Reshaping an antibody against a cytochrome c domain

A cysteine sat in a short helix of our site, with prolines, valines and acidic side chains on the loops around it. It belonged to the CXXCH motif, through which c-type cytochromes attach heme. Our target was a cytochrome c domain-containing protein, possibly just one domain of it, and our binder was an antibody Fv.

The target sequence: MSGFATLCGRLAGAGVLAGLLLSSGPAGADAVALGRQVFLEQAEPRCGACHTLADAGTTGQVGPVLDELKPDAGRVKAAVQNGIGVMPAFEDLTPEQVEAVSAYVAAVAGKAR

The starting design: VH: QVQLKQSDAELVKPGASVKISCKASGYTYIYFFMHWVKQKPEQGLDWIGYIFFESGKTKYNEKFKDKVTLTADKSSSTASMHLNSLTSEDSAVYFCKRDEYRSEYWGQGTTLTVSS VL: DILMTQSHKFMSTSVGDRVSITCKASQDVLDNLAWYQQKPGRSPKVLIYSASTRHTGVPDRFTGSGSGTDFTLTISNVQSEDLTDYFCQQSLKSRYTFGVGTKLELK

Modelled complex:
Amino acid sequence: MSGFATLCGRLAGAGVLAGLLLSSGPAGADAVALGRQVFLEQAEPRCGACHTLADAGTTGQVGPVLDELKPDAGRVKAAVQNGIGVMPAFEDLTPEQVEAVSAYVAAVAGKAR
Amino acid sequence: QVQLKQSDAELVKPGASVKISCKASGYTYIYFFMHWVKQKPEQGLDWIGYIFFESGKTKYNEKFKDKVTLTADKSSSTASMHLNSLTSEDSAVYFCKRDEYRSEYWGQGTTLTVSS
Amino acid sequence: DILMTQSHKFMSTSVGDRVSITCKASQDVLDNLAWYQQKPGRSPKVLIYSASTRHTGVPDRFTGSGSGTDFTLTISNVQSEDLTDYFCQQSLKSRYTFGVGTKLELK
């Protein structure tokens, strides 16, 4: 079994390195991409219908301009989960979608513009 | 400046259906929620549901989901509430309410009377 | 459903007084609470949203306070036009429920 263990060690080493590169490479880009997709397309009503966010290219005026409000992720998450004022709760979004849009908005609001 | 004009009072028989309309004027902005609220004399308000005017997305109070259908017609700037299978318990004043950022507008109310 | 209880259906006061109207939620609604004023034969008018934020155009004498389950609308220096109905509304998770109201009357 020493030959098998040696072969597995070499394959495991190469597989682990390749796996680590794949799993760690675009993690921030993947989260930002999902969050942006939730903002633009997956939330109903669309977040951009009500909110201006320059990174998303949206100009909605029903809600606050997010580039001016600059909410942290916790504030976005609370608003999305519970609703606030005229903004409804988005109970059809998964926990992953809520986390992604919250992180996205917090990361880009008031930045790059 | 935004005004919500509701349709006139209705007197209907049990078992009938009715449509109550709410027409917005003042400007053509379509990105808002229209809420509907029921009020019986000297009682609290009951939230019926909302519709997002641009997309037609709705949410209903479970108490009304089998009673009420909400629609929106963007070309006429009119939201409508259809009530089916009317009973005396449906007799009330019904309000539309438009929610938007920093503003809240109410229709004048529509009185529905269900009587034999 | 979240039950909103206003313990006093009627409250008596005089012009110039301070009065506090209470509202209790059957479970934690965070700050998702609004206060409405309604005059007879009229549609409701929002006074306070998010528990303590005064709506545009509402006089400074109207103050909202509280969070969670216990909320208060305080009217300082009561005016004659304030002698009408007040009710609370919770909005947690867009499942709106209302208190039955408190009528403020002249003593």

Every structure here was predicted, and every verdict on binding was computed from those predicted interfaces rather than measured. I'll mark the antibody's heavy and light chains H: and L:, and leave target residues without a prefix. Numbering ran sequentially along each chain, following no antibody scheme.

At the outset, heavy-chain aromatic rings lay against Pro45, Ala49, Cys50, Pro88 and the loop from Val62 to Pro64. CDR-L3 ran past Asn82 and Ala89, while basic residues met Glu91 and Asp92. A script chose the replacements, and each variant was compared with the working design, the best one up to that point.

1. The first variant paired H:F52L with L:N32V, and it was expected to hurt binding badly. In CDR-H2, H:Phe52 had covered Pro45, Ala49 and Cys50, whereas L:Asn32 in CDR-L1 had only grazed Asn82, Gly83 and Ile84. Afterwards, no reliable pose emerged. Losing a broad ring over a nonpolar patch seemed the likelier cause, but the two changes weren't separated. We kept the starting design.

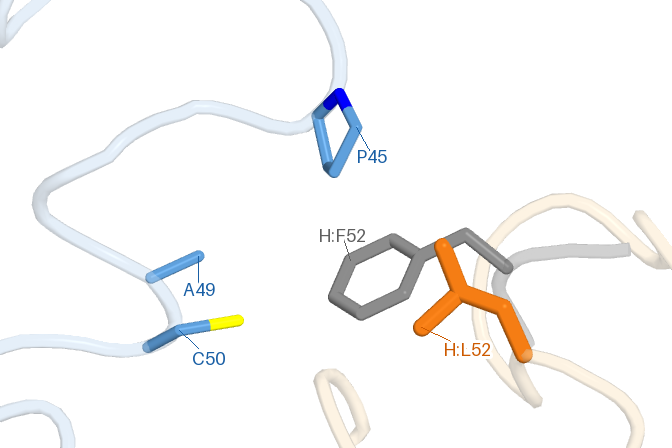
H:F52L beside Pro45, Ala49 and Cys50, with the old side chain gray, the new one orange and target residues blue, as in all the close-ups. The close-ups each come from a single predicted structure, whose polar contacts are dashed; a bond that most other predictions lack is treated as absent in the text.

2. L:S94I, on its own, was also expected to do severe harm. This CDR-L3 serine had rested against Pro88 and hydrogen-bonded to the backbone of Ala89. With isoleucine, the complex could not be placed with confidence. A branched side chain without a hydroxyl probably both crowded the spot and gave up the bond, so serine stayed.

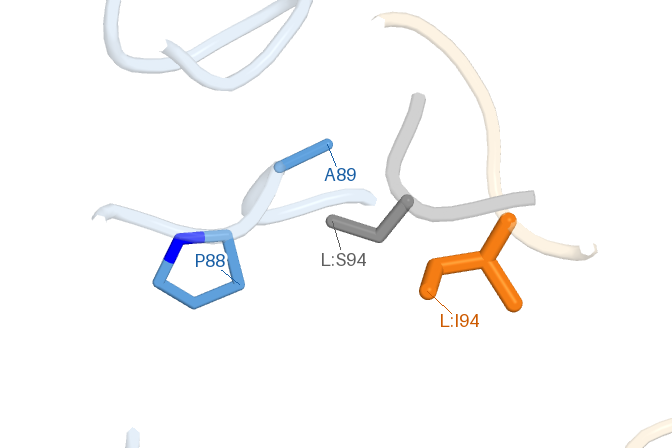
L:S94I near Pro88 and Ala89, with the variant laid onto the earlier design's pose.

3. With H:Y50W, we expected no real difference. Tyrosine at this CDR-H2 position had packed against Pro88, and tryptophan did the same. Either aromatic face apparently suited the proline ring, and the working design stood.

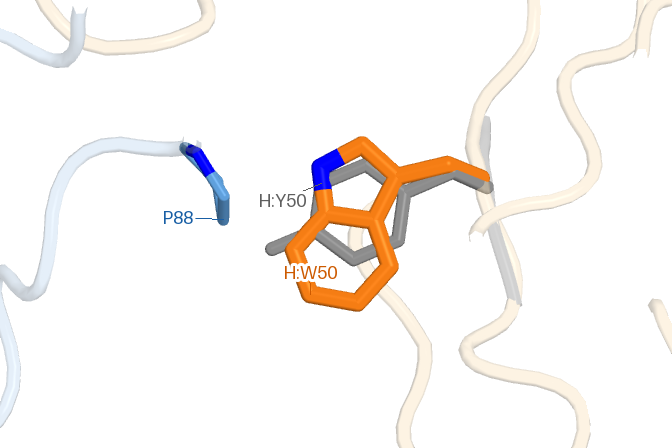
H:Y50W beside Pro88.

4. H:D99V and L:S94M came together, and the pair was expected to hurt a great deal. H:Asp99 in CDR-H3 had lain against Val86, and L:Ser94 again lost the hydroxyl suited to the Ala89 backbone. No trustworthy pose remained. That echoed the isoleucine result, although the valine could have contributed, and neither was kept.

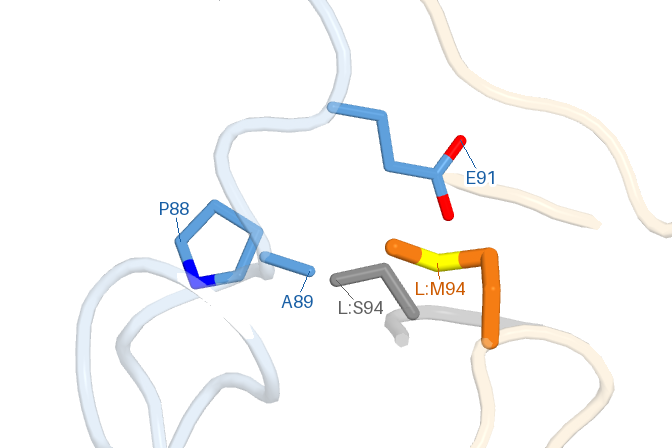
L:S94M with Pro88, Ala89 and Glu91.

5. Next came H:F52W with H:E100T, a combination expected to help. Tryptophan held on to Pro45 and Cys50, though not Ala49 in this model. In CDR-H3, threonine brushed Val62 and Val86, just as glutamate had. Elsewhere, H:Lys57 gained a hydrogen bond to the Glu44 backbone, and L:Asn32 gained one to the Gly83 backbone. Against that, H:Tyr101 stopped packing on Val62, and H:Glu54 came near the like charge of Glu44. A broader ring and less charge beside the valines were both plausible benefits, and both replacements entered the working design.

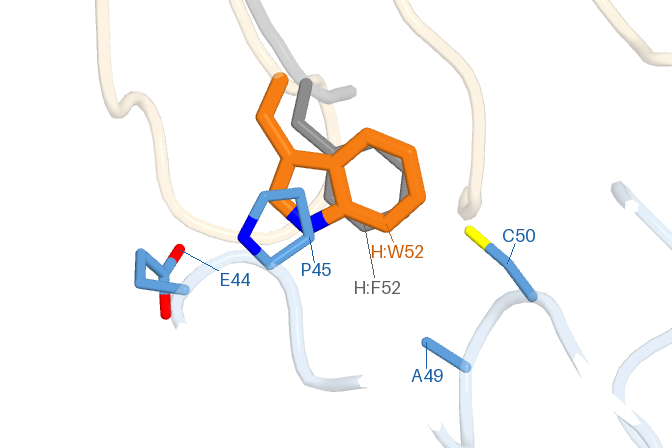
H:F52W among Glu44, Pro45, Ala49 and Cys50.

6. For H:F33L alone, the expectation was that it would hurt heavily. This CDR-H1 phenylalanine had spanned Pro45 and Pro88, and with leucine the prediction found no dependable arrangement. In these surroundings, the shorter side chain may have left too little support between the prolines. We went on with phenylalanine.

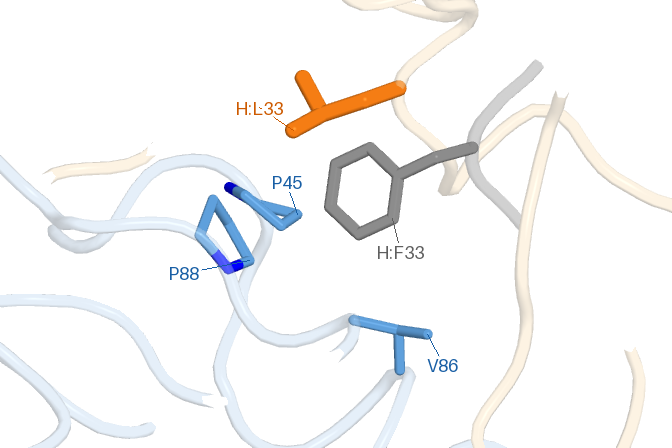
H:F33L with Pro45, Val86 and Pro88.

7. Combining L:L30T and L:S91R was expected to leave binding about where it was. L:Leu30 in CDR-L1 had packed against Asn82, while threonine made no lasting contact. In CDR-L3, arginine merely skimmed Asn82 and Gly85, like the serine before it. The bond from L:Asn32 to Gly83 also disappeared. Those lost contacts seemed dispensable, but the variant offered no advantage and was dropped.

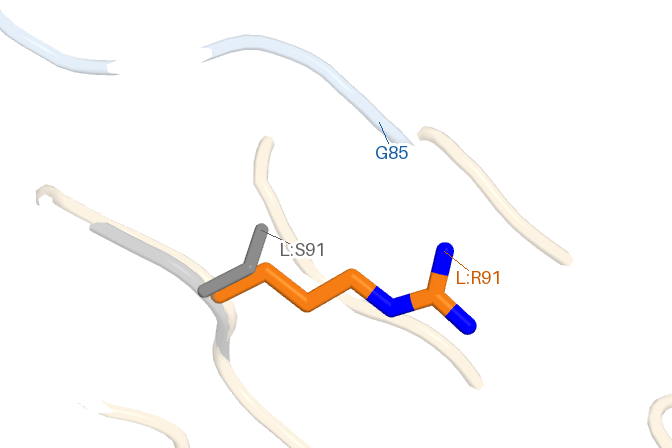
L:S91R near Gly85.

8. Two lysines, H:S55K and L:R95K, were together expected to hurt greatly. H:Ser55 in CDR-H2 had hydrogen-bonded to Glu44, and L:Arg95 in CDR-L3 had formed a salt bridge with Glu91. You might think lysine would suit both acids, yet the pose became uncertain. Reach and hydrogen-bond geometry perhaps mattered as much as charge, though we couldn't tell at which position. Both were discarded.

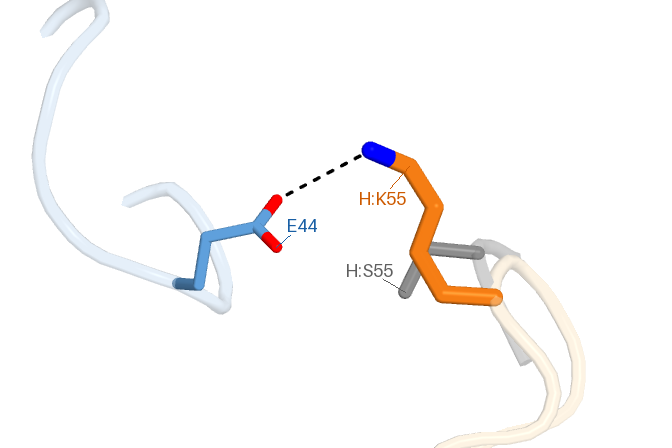
H:S55K beside Glu44.

9. The variant carrying H:Y31N and L:S50F was expected to hurt. In CDR-H1, H:Tyr31 had packed on Ala49, whereas asparagine only brushed Ala49 and Val62. In CDR-L2, phenylalanine pressed against Ile84 and Gly85, where serine had hardly reached Ile84. H:Glu54 also gained a salt bridge with Arg46, and L:Asn32 a hydrogen bond to the Gly85 backbone. These additions didn't rescue it. Either the lost ring or the new bulk could have been responsible, and we kept neither change.

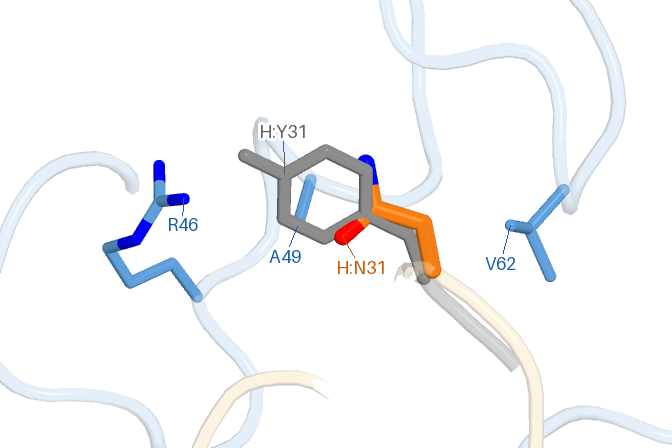
H:Y31N with Arg46, Ala49 and Val62.

10. H:Y50W returned alongside H:D99A, and together they were expected to help. Tryptophan again took over the packing on Pro88. H:Asp99 had sat against Val86, while alanine touched Val62 and Val86 only lightly. Removing a carboxylate from nonpolar surroundings was an attractive explanation, since tryptophan alone had made no difference. But that test had used an earlier design, so the credit remained shared. Both were carried forward.

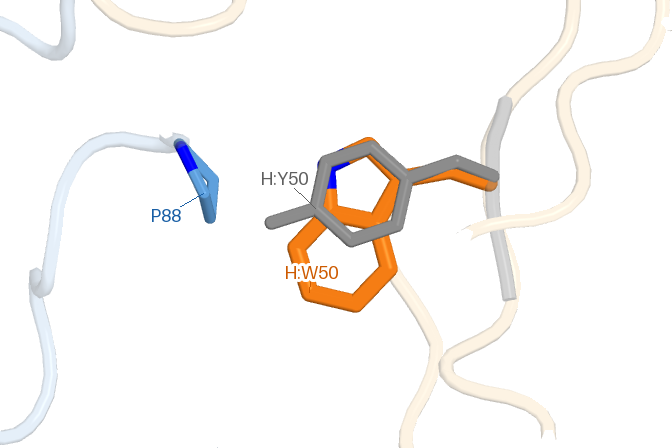
H:Y50W beside Pro88, with the old binder laid onto the new pose.

11. A single replacement, H:Y29S, was expected to help as well. This CDR-H1 tyrosine had packed on Val62 in the starting design, but by now it had no steady contact with the target, and serine made none either. The contacts didn't explain the gain. Serine joined the working design.

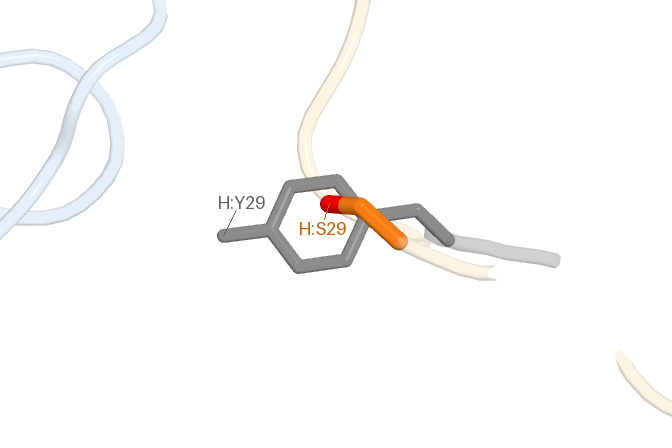
H:Y29S, with no target residue close enough to be drawn.

12. From H:Y31F with H:Y101W, essentially no change was expected. Phenylalanine covered Ala49 as tyrosine had, suggesting that the hydroxyl mattered little. In CDR-H3, tryptophan preserved the backbone-to-backbone hydrogen bond with Val62 and the packing on Gly63 and Pro64. It also added a hydrogen bond to the Gly63 backbone, with no evident net benefit. Both tyrosines stayed.

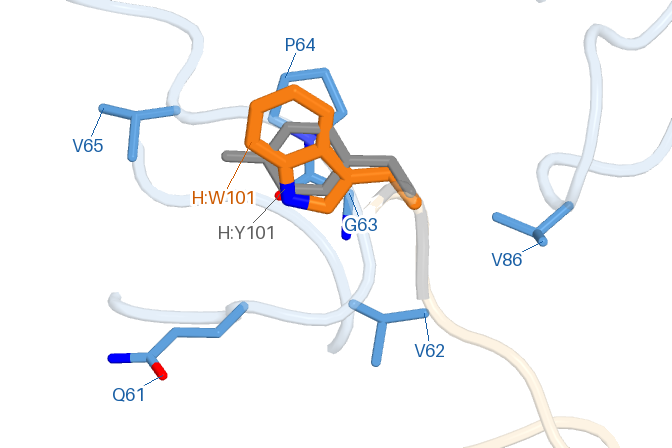
H:Y101W with Gln61, Val62, Gly63, Pro64, Val65 and Val86.

13. H:F33Q plus H:A99L was expected to hurt severely. The phenylalanine had contacted Pro45 and Pro88, and the alanine had just reached Val62 and Val86. The variant gave no credible pose. A polar amide may have been a poor partner for the prolines, or leucine too bulky beside the valines. The working design was unchanged.

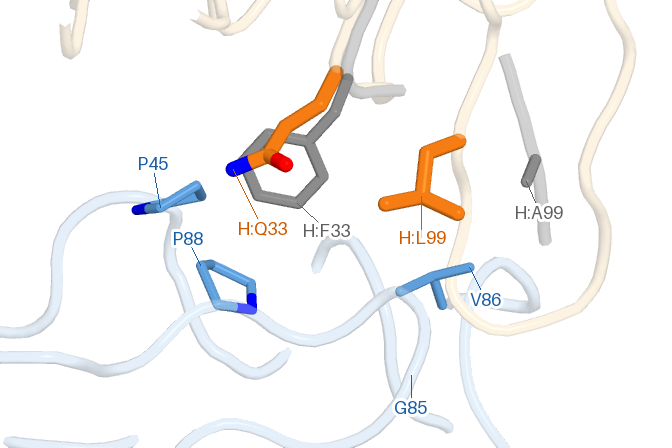
H:F33Q and H:A99L near Pro45, Gly85, Val86 and Pro88, with the variant laid onto the earlier design's pose.

14. We then saw H:F33L again, with L:S50A, and this pairing was expected to help. Leucine kept Pro88 but let go of Pro45, while alanine grazed Ile84 as serine had. H:Glu54 was no longer close to Glu44, which may have eased repulsion. Remember that this same leucine had been very damaging in variant 6. Since then H:Trp50, H:Ala99 and H:Ser29 had arrived, and now L:Ala50 too. Perhaps the larger ring on Pro88 made a smaller neighbour acceptable, but nothing isolated that effect. Both replacements were adopted.

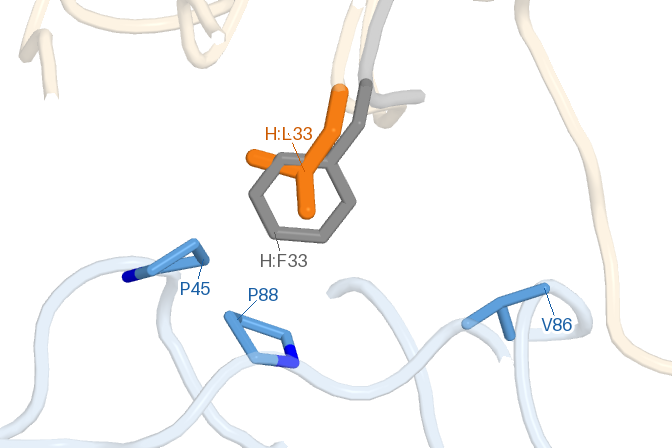
H:F33L with Pro45, Val86 and Pro88.

15. Taken together, H:W52G and H:T100E were expected to hurt a great deal. By this stage, H:Trp52 covered Pro45, Ala49 and Cys50, and H:Thr100 packed on Val62. Without them, the model settled on no convincing complex. Glutamate had been compatible with the starting pose, so suspicion fell mainly on glycine, which removed the ring altogether. We retained tryptophan and threonine.

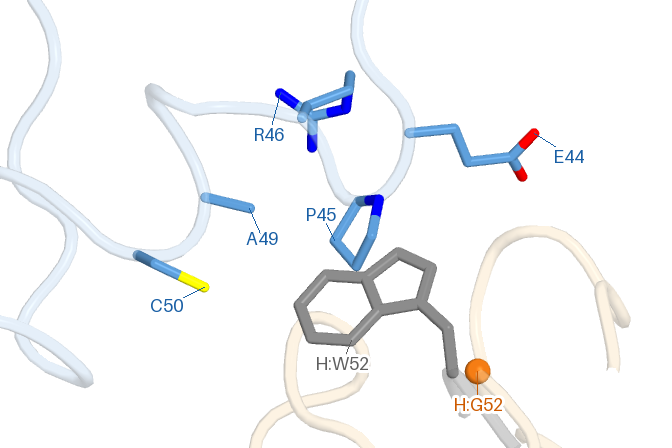
H:W52G near Glu44, Pro45, Arg46, Ala49 and Cys50, with the variant laid onto the earlier design's pose.

16. L:S91W by itself was expected to hurt substantially. Serine had scarcely touched Asn82, while tryptophan packed against Gly85, so the new contact alone didn't account for the loss. Flexible arginine had been tolerated here in an earlier pair, which suggested that a rigid double ring was harder to accommodate. Serine remained.

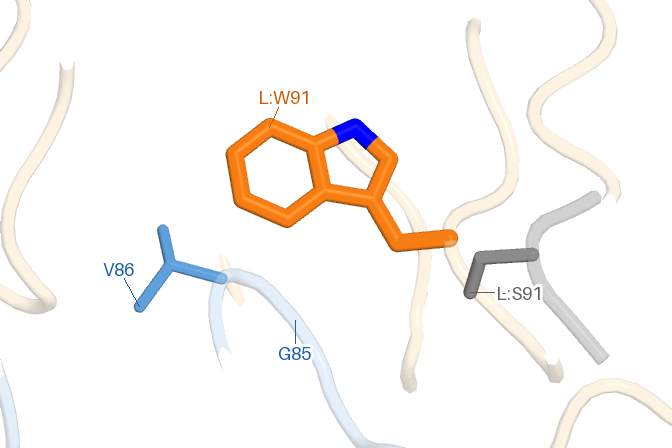
L:S91W beside Gly85 and Val86.

The best design overall was therefore variant 14, carrying H:Y29S, H:F33L, H:Y50W, H:F52W, H:D99A, H:E100T and L:S50A. It was predicted to bind far better than the starting design, with a confidently modelled interface.

The final design: VH: QVQLKQSDAELVKPGASVKISCKASGYTSIYFLMHWVKQKPEQGLDWIGWIWFESGKTKYNEKFKDKVTLTADKSSSTASMHLNSLTSEDSAVYFCKRATYRSEYWGQGTTLTVSS VL: DILMTQSHKFMSTSVGDRVSITCKASQDVLDNLAWYQQKPGRSPKVLIYAASTRHTGVPDRFTGSGSGTDFTLTISNVQSEDLTDYFCQQSLKSRYTFGVGTKLELK

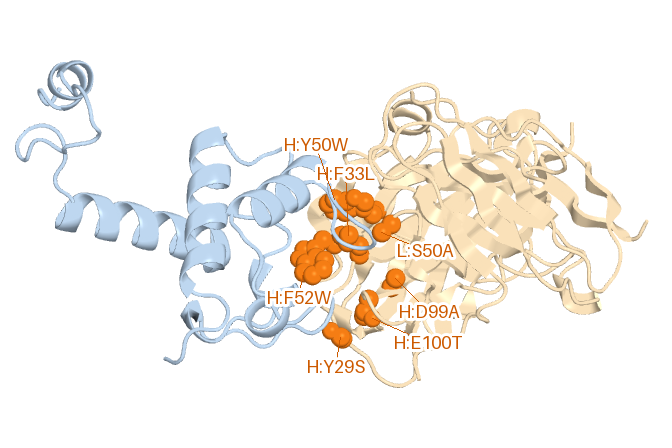
The whole final complex, with the target pale blue, the binder pale orange and side chains that differ from the start as orange spheres.

So what did this target want? The predictions favored aromatic faces on its nonpolar patches: H:Trp52 over Pro45, Ala49 and Cys50, H:Trp50 on Pro88, H:Tyr31 on Ala49, and H:Tyr101 on Gly63 and Pro64, with its backbone bonded to Val62. Position H:33 took a hydrophobic residue against Pro88, with leucine favored only in the later setting. Near Val62 and Val86, they favored the small, uncharged H:Ala99 and H:Thr100.

Around that core, the preferred design kept well-matched polar partners: H:Ser55 and H:Lys57 for Glu44, H:Glu54 for Arg46, H:Lys57 for Asp92, and H:Lys59 for Glu91. On the light chain, L:Leu92 packed on Asn82, L:Lys93 hydrogen-bonded to it, and the small L:Ser94 bonded to the Ala89 backbone.

The predictions argued most directly against isoleucine at L:94 and tryptophan at L:91. From paired changes, they also cautioned against losing the ring at H:52 or H:31, putting a polar residue at H:33, placing branched bulk at H:99 or a ring at L:50, and substituting lysine at H:55 and L:95.